The target is a STAS domain-containing protein from Ignavibacterium.

Target sequence: MLDFERRMAYGFVIEKVNLSRATIKEAQEFKVLLDEDILRGHTIIIVDLSECEFMDSTFIGVLVVTFKKLVKLGGSLKIVKPGLFANSILNYTGSIEVFEIFDTLNDALSSIKDKKPLREEILN

Starting nanobody, numbered sequentially along the chain: QLQLVESGGGLVQAGGSMRLSCAASGTFDILMMGWHRQAPGKQRELVAKIVLGRPEYDDSVKGRFTISRDNTKNTVYLQMNSLKVEDTAVYYCAATVFEGFVEEYWGQGTQVTVSS

This is the structural model for those sequences.
């Protein structure tokens, strides 16, 4: 099983994380994959963390950097919530207040179908 | 490292208005600034936040409260209009920053009391 599975759709991409522990070991590979998604013109990325039980600060940092890039492009980063322990790490660090987090992949997908493209405000 | 300095607050009559301010000291990559409140005997709850320029509000304050940010001063404001007794709480400023890792900071809180 690949550490990351990419499913491409018109107008968005799903990056499923098949890691129970997502850490600095995998962070650079994931960053490269997300950067490729952006270069190919995807401005909505769903990161599916539903099988992830632990994340370190380096892996969370990749999510932050990608989030900032997407917001600047008028897009969005959508996250399917991880397992209980990894979700408590997101909460403890304050990261949960930054990201758009969904209970299920279907919830994240529904948010795309119901939304028109967001106008991005310039962040200053 | 990061310090949040809250100002505003105090006593106001129902139907009145009040503006809270929170200034962040330091040179940090601020991802989010916002306000939470805690009424007596209740859990702290989100009131409003700005995430990279995008405001978000709790349903109980939509249309009455407005959050804004002055990026040149790293200061966030909460304009509270049409205040209700139910808005009585200690209001806390919060910030989430990224300096190679994500970190959360809180102010000491300011009391808002809405009298009928």
């Amino acid at each position: 099983m690949l550490d990351f599975e990419r499913r491409m759709a018109y107008g968005f991409v799903i990056e499923k994380v098949n890691l129970s522990r997502a850490t600095i070991k995998e962070a650079q590979e994931f960053k490269v994959l997300l950067d490729e998604d952006i270069l190919r013109g995807h401005t909505i990325i769903i990161v599916d963390l539903s099988e992830c039980e632990f994340m370190d600060s380096t892996f969370i940092g990749v999510l932050v950097v990608t989030f900032k890039k997407l917001v600047k492009l008028g897009g969005s980063l959508k996250i399917v919530k991880p397992g209980l322990f990894a979700n408590s790490i997101l909460n403890y660090t304050g990261s949960i207040e930054v990201f758009e987090i969904f209970d299920t992949l279907n919830d994240a997908l529904s948010s795309i179908k119901d939304k028109k493209p967001l106008r991005e405000e310039i962040l200053n | 490292q990061l310090q949040l300095v809250e100002s505003g607050g105090g006593l106001v009559q129902a139907g009145g208005s009040m503006r809270l301010s929170c200034a962040a000291s330091g040179t940090f990559d601020i991802l989010m600034m916002g306000w939470h409140r805690q009424a007596p005997g209740k859990q702290r709850e989100l009131v409003a936040k700005i995430v990279l320029g995008r405001p978000e509000y709790d349903d109980s304050v939509k249309g009455r409260f407005t959050i804004s940010r002055d990026n040149t001063k790293n200061t966030v404001y909460l304009q509270m209009n049409s205040l209700k007794v139910e808005d009585t709480a200690v209001y806390y400023c919060a910030a989430t920053v990224f300096e190679g890792f994500v970190e959360e900071y809180w102010g000491q809180g300011t009391q808002v009391t809405v009298s009928s």

All structures and effects on binding here are computed predictions, and none has been measured.

Trial 1. The predicted affinity with F98N trails far behind that of the starting nanobody, which remains the working design. Binder Phe98, in CDR3, lies against Gly61, Val64 and Val65 on a target helix. Glycine leaves room on the helix surface for a flat ring, and the valines give it nonpolar neighbours. With the small, polar asparagine no reliable bound arrangement emerges, probably because that hydrophobic cover is gone.

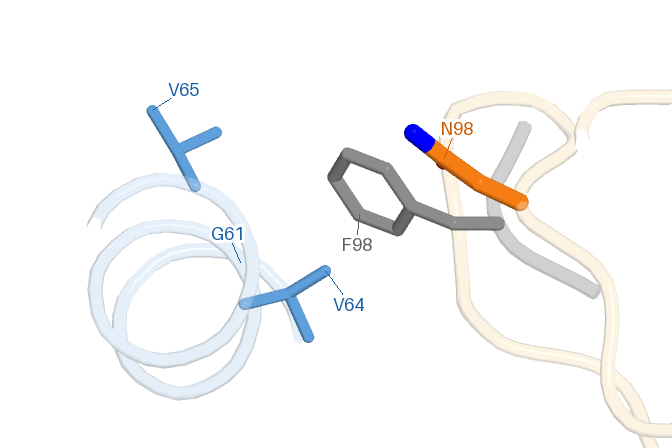
F98N laid onto the earlier design's pose, with the old side chain in gray, the new one in orange and target Gly61, Val64 and Val65 in blue. Only one of the repeated predictions is pictured each time, with dashes for its possible hydrogen bonds; only those that persist from model to model count as bonds in the text.

Trial 2. The V51M variant is predicted to bind much less tightly than the working design. Binder Val51, in CDR2, nestles against target Phe67 and Val98. Methionine is also nonpolar, but longer and more flexible, and the variant cannot be placed on the target with confidence. The site may have room only for a compact side chain.

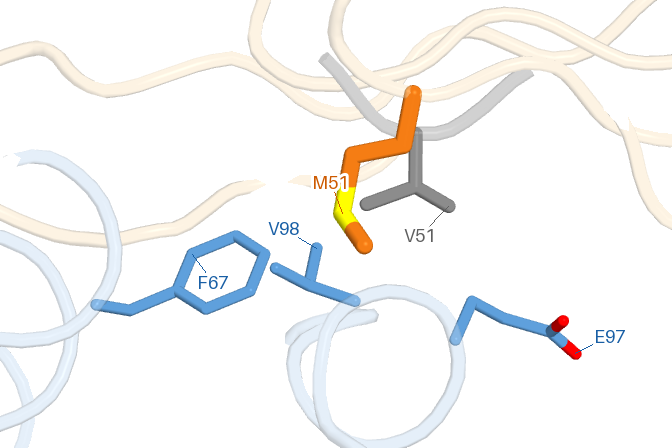
V51M superimposed on the earlier design's pose, beside target Phe67, Glu97 and Val98.

Trial 3. Given L31V, the variant is expected to fall far short of the working design in binding. Binder Leu31, in CDR1, spans target Val64, Lys68 and Val98, linking two helical stretches of the site. Valine is shorter by a carbon and branches next to the backbone, so it plausibly cannot reach across. The modelled complex is too uncertain to confirm this.

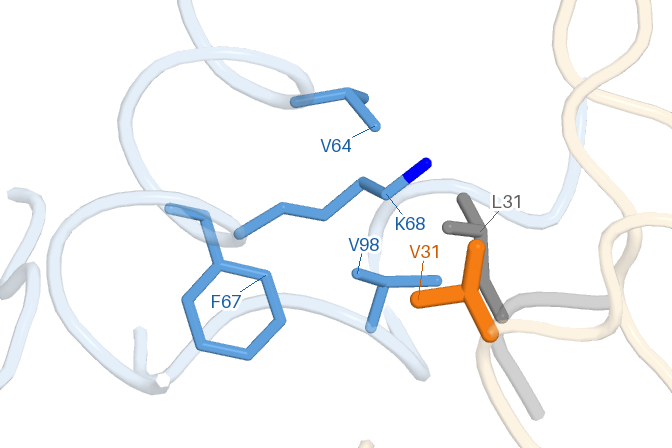
L31V with target Val64, Phe67, Lys68 and Val98.

Trial 4. The affinity computed for L52F is far below that of the working design. Binder Leu52, in CDR2, rests on target Phe67, Lys68 and Val71, further along the helix that binder Phe98 covers. The variant has no dependable pose. Since hydrophobic character is retained, the bulk and rigidity of the ring are the likelier problem.

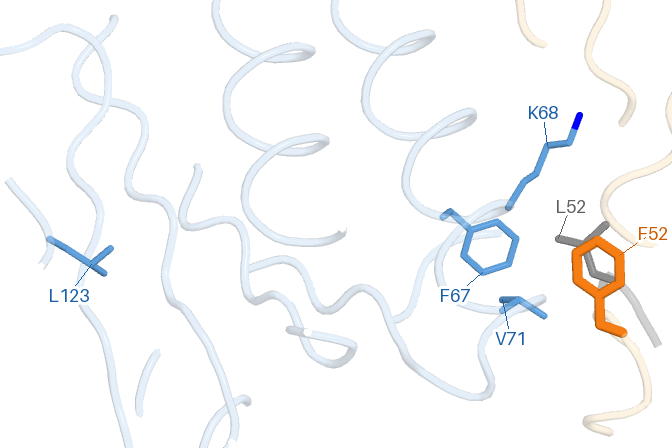
L52F with target Phe67, Lys68, Val71 and Leu123.

Trial 5. The F98W variant is modelled as binding far more weakly than the working design. Tryptophan keeps an aromatic face at the binder position that covers target Gly61, Val64 and Val65, yet the prediction settles on no clear complex. Aromaticity alone appears insufficient, and the fused rings may be too broad for this patch.

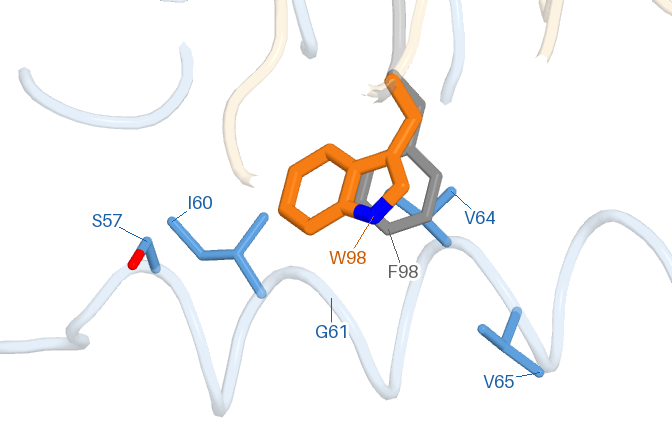
F98W with target Ser57, Ile60, Gly61, Val64 and Val65.

Trial 6. With L52I, binding is expected to fall short of the working design. Isoleucine still meets target Phe67 and Val71 but loses the contact that leucine makes with Lys68. The two side chains are isomers, which points to shape: moving the branch toward the backbone seems to give up packing against the lysine, whose long stem offers a nonpolar surface.

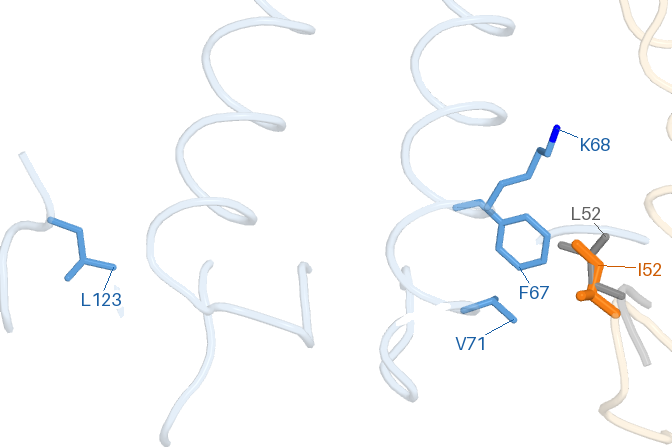
L52I with target Phe67, Lys68, Val71 and Leu123.

Trial 7. The predicted affinity conferred by T96Y trails that of the working design by a wide margin. Binder Thr96, in CDR3, hydrogen-bonds to the backbone of Gly94 in a target loop and sits against both that residue and target Val98. Such a close approach to the main chain probably leaves no space for a tyrosine ring, though the variant yields no trustworthy structure to inspect.

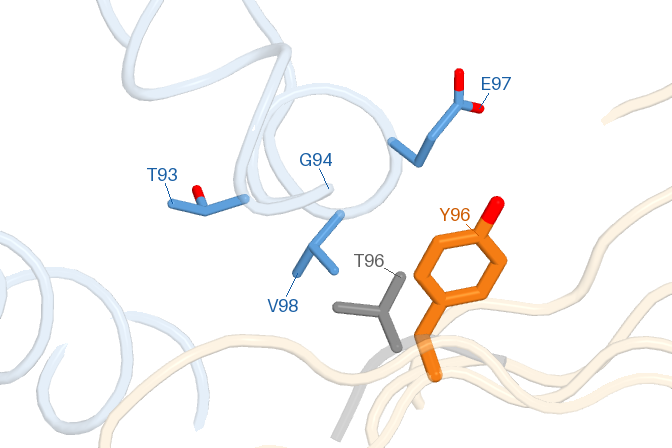
T96Y with target Thr93, Gly94, Glu97 and Val98.

Trial 8. The V102Q variant is predicted to hold the target much less tightly than the working design. Binder Val102, in CDR3, contacts target Thr93 and Ser95. Those small polar residues might seem good partners for an amide, but with glutamine the binding mode becomes uncertain. Close packing by a short nonpolar group may matter more here than the chance of a hydrogen bond.

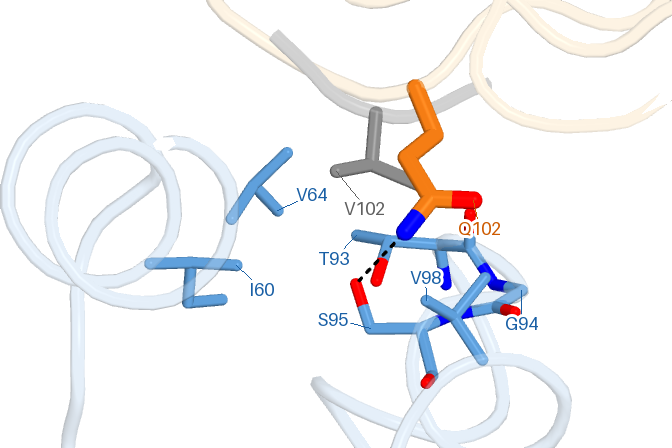
V102Q with target Ile60, Val64, Thr93, Gly94, Ser95 and Val98.

Trial 9. Given G53I, the variant is expected to roughly equal the working design in binding. Binder position 53, in CDR2, makes no lasting contact with the target as either glycine or isoleucine. The added hydrophobic surface apparently has nothing to settle against, even next to the well-engaged binder Leu52. The working design keeps Gly53.

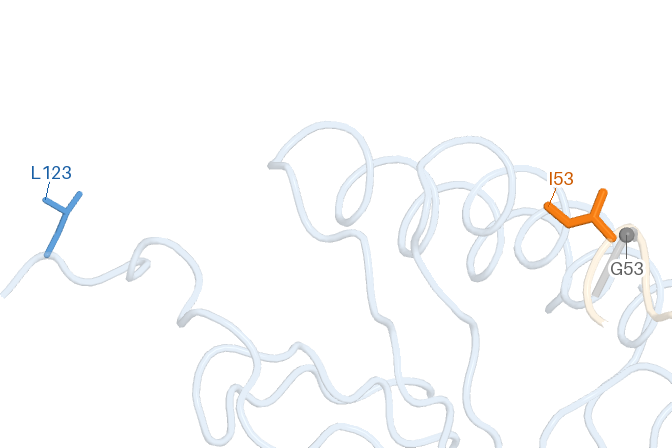
G53I with target Leu123.

Trial 10. The predicted affinity conferred by E56Y exceeds that of the working design. Binder Glu56, in CDR2, has no consistent partner, and tyrosine only grazes target Glu100. Nearby, binder Arg54 gains a hydrogen bond to the backbone of target Gly75. The tyrosine's own contact explains little, so the benefit may come from a shift in the loop or from removing a negative charge near an acidic target residue. E56Y joins the working design.

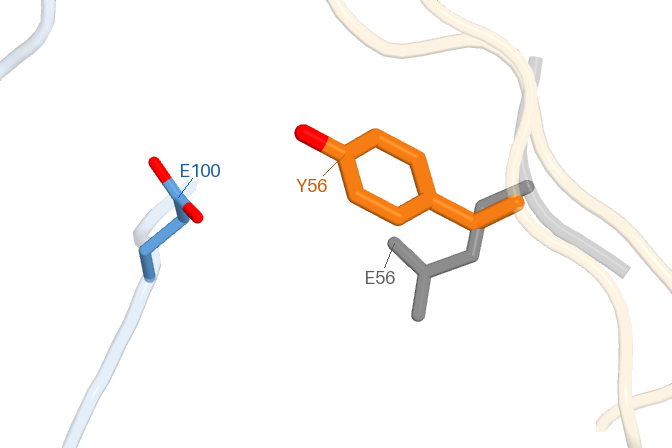
E56Y with target Glu100.

Trial 11. The L31Y variant is computed to bind far less tightly than the working design. The fit of binder Leu31 among target Val64, Lys68 and Val98 gives way to a poorly defined complex. Tyrosine is larger and carries a hydroxyl that is costly to bury. Together with the valine result, this suggests a space closely matched to leucine.

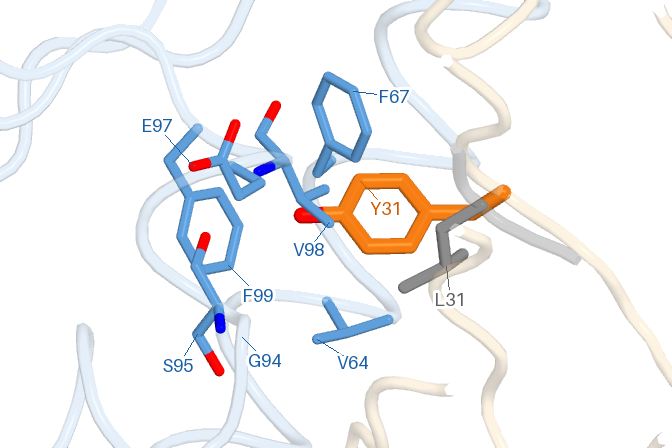
L31Y laid onto the earlier design's pose, among target residues including Val64, Phe67, Glu97 and Val98.

Trial 12. With F98V, the variant is expected to fall far below the working design in binding. In the working design, binder Phe98 covers target Gly61 and Val64. Valine is nonpolar but probably too short to fill the space over a glycine, which has no side chain to meet it. No convincing docked structure results.

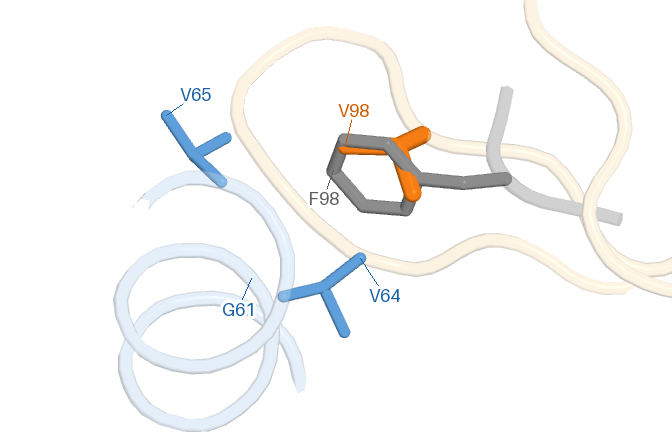
F98V with target Gly61, Val64 and Val65.

Trial 13. The modelled affinity with V102D lags far behind that of the working design. Aspartate is near valine in size, but it would put a charge where binder Val102 presses against target Thr93 and Ser95. The variant's placement is unresolved. As with glutamine, the cost of stripping water from a polar group is a plausible cause.

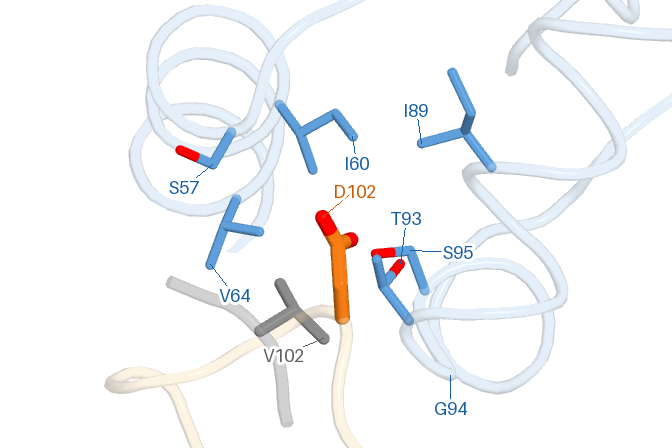
V102D superimposed on the earlier design's pose, near target residues including Ile60, Thr93, Gly94 and Ser95.

Trial 14. The M32V variant is predicted to bind much more weakly than the working design. Binder Met32, in CDR1, lies against target Glu97. A flexible, unbranched methionine can follow the carbon stem of a glutamate, whereas valine likely lacks the reach. Its contacts cannot be read, because the complex is not predicted with any assurance.

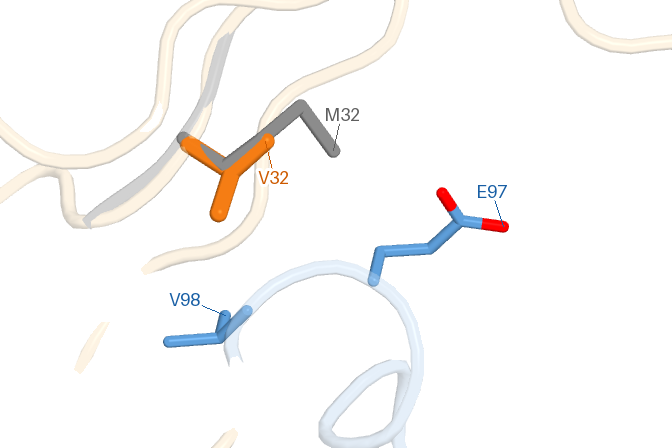
M32V laid onto the earlier design's pose, beside target Glu97 and Val98.

Trial 15. Given F98L, binding is expected to fall far short of the working design. Leucine is a fairly conservative replacement for the ring over target Gly61 and Val64, but it too leaves the binding mode in doubt. Asparagine, tryptophan, valine and leucine all fare poorly here, which suggests that the patch needs both the size and the flat shape of phenylalanine.

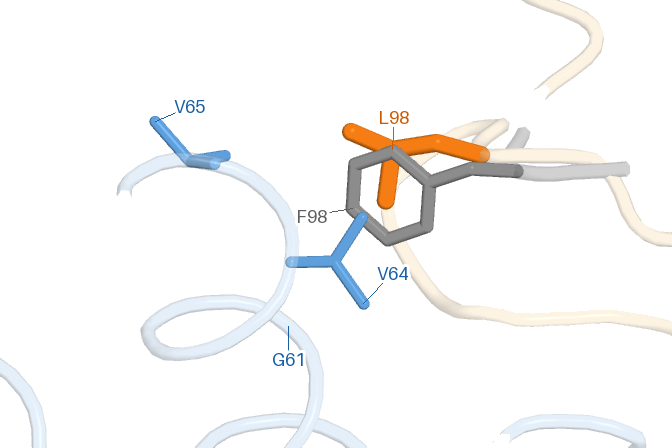
F98L with target Gly61, Val64 and Val65.

Trial 16. The predicted affinity conferred by E104R far exceeds that of the working design. Binder Glu104, in CDR3, touches target Gly94 but holds its negative charge close to target Glu97. Arginine keeps the Gly94 contact and forms a salt bridge with Glu97. It also hydrogen-bonds to the backbone of target Asn91, while its own main chain bonds to that of target Thr93.

Elsewhere, binder Lys49 loses its salt bridge to Glu97, and binder Arg54 loses its hydrogen bond to target Gly75. Turning repulsion into attraction, with added anchoring on the target backbone, appears to outweigh those losses. E104R is carried forward alongside E56Y.

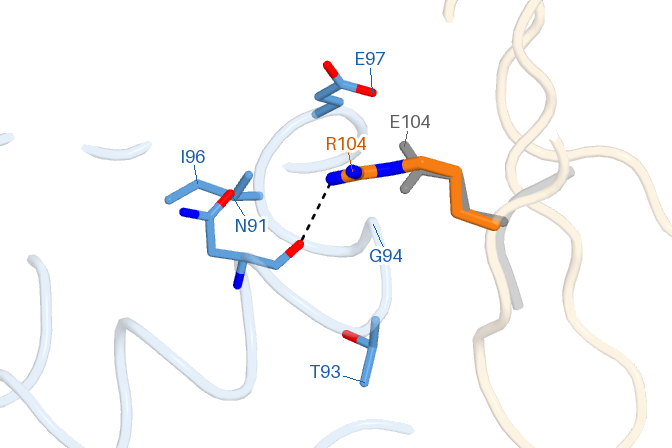
E104R with target Asn91, Thr93, Gly94, Ile96 and Glu97.

Trial 17. The V51I variant is predicted to bind less tightly than the working design. Isoleucine retains valine's contacts with target Phe67 and Val98, but binder Thr96 loses its hydrogen bond to the backbone of target Gly94. The extra carbon may nudge the surfaces out of register, in keeping with the methionine result. Val51 stays.

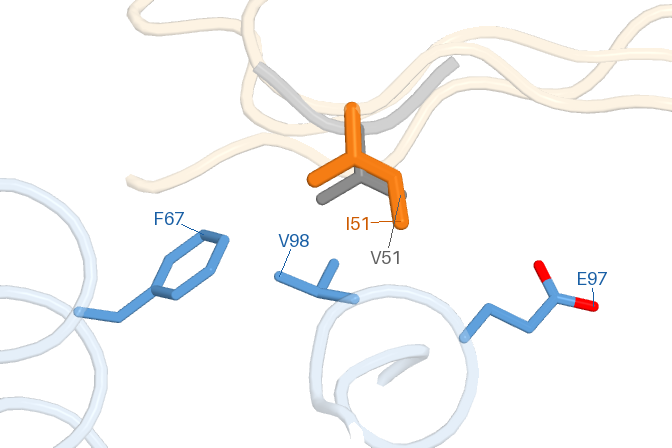
V51I with target Phe67, Glu97 and Val98.

Trial 18. Given T96V, the variant is expected to surpass the working design in binding. Valine has nearly the shape of threonine, with a methyl in place of the hydroxyl. It gives up the hydrogen bond to target Gly94, still packs against Gly94 and Val98, and now touches Glu97 as well. A snug nonpolar fit seems to be worth more than that bond, so its loss in trial 17 may have been only a symptom of poorer fit. T96V enters the working design.

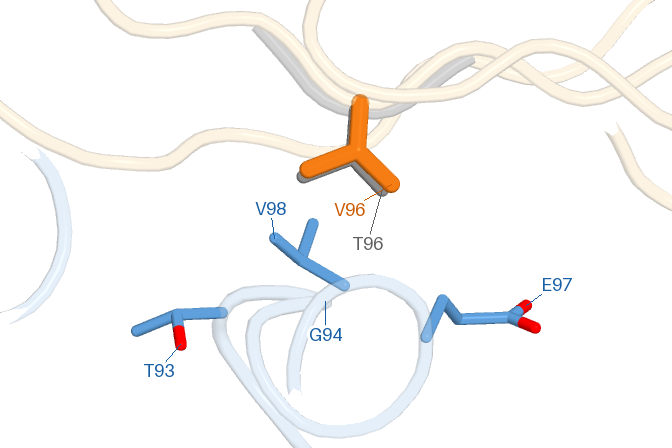
T96V with target Thr93, Gly94, Glu97 and Val98.

The best design in the series carries E56Y+T96V+E104R. It is predicted to bind far better than the starting nanobody, and its interface is modelled with confidence.

Final sequence: QLQLVESGGGLVQAGGSMRLSCAASGTFDILMMGWHRQAPGKQRELVAKIVLGRPYYDDSVKGRFTISRDNTKNTVYLQMNSLKVEDTAVYYCAAVVFEGFVERYWGQGTQVTVSS

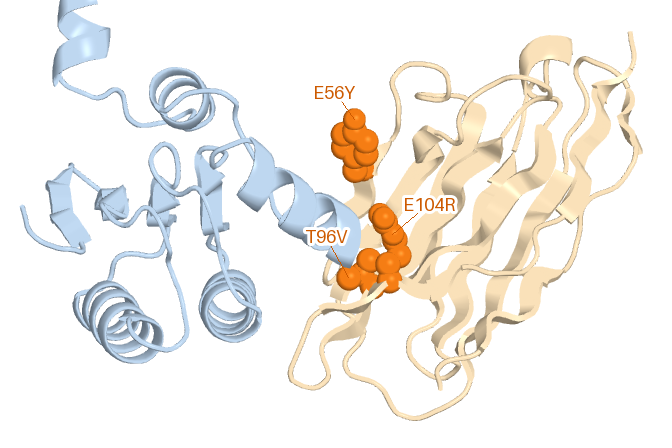
The whole final complex, with the target in pale blue, the binder in pale orange and the side chains changed by E56Y+T96V+E104R as orange spheres.

Against this target, the predictions favor closely fitted hydrophobic side chains over the helix face from Gly61 to Val71 and the neighbouring Val98. On the binder, that means phenylalanine at 98, leucines at 31 and 52, and a compact valine at 51. Along the target stretch from Thr93 to Val98, they favor small nonpolar valines at binder positions 96 and 102 and the longer methionine at 32.

The polar contacts centre on target Glu97. In the final model it forms a salt bridge with binder Arg104 and a hydrogen bond with framework His36, while its backbone bonds to binder Lys49. Binder Asp29 pairs with target Lys68, and binder Arg54 again reaches the backbone of target Gly75. Of these binder positions only 104 is varied, and arginine is strongly preferred there. Tyrosine is preferred to glutamate at 56, while isoleucine at 53 brings no clear change.

The predictions argue against acidic binder residues near target Glu97 and Glu100, polar replacements at binder positions 98 and 102, and added bulk at 31, 51, 52, 96 or 98. They also disfavor shortening the side chains at 31, 32 and 98. At 51 and 52, even one extra carbon or a shifted branch lowers the predicted affinity.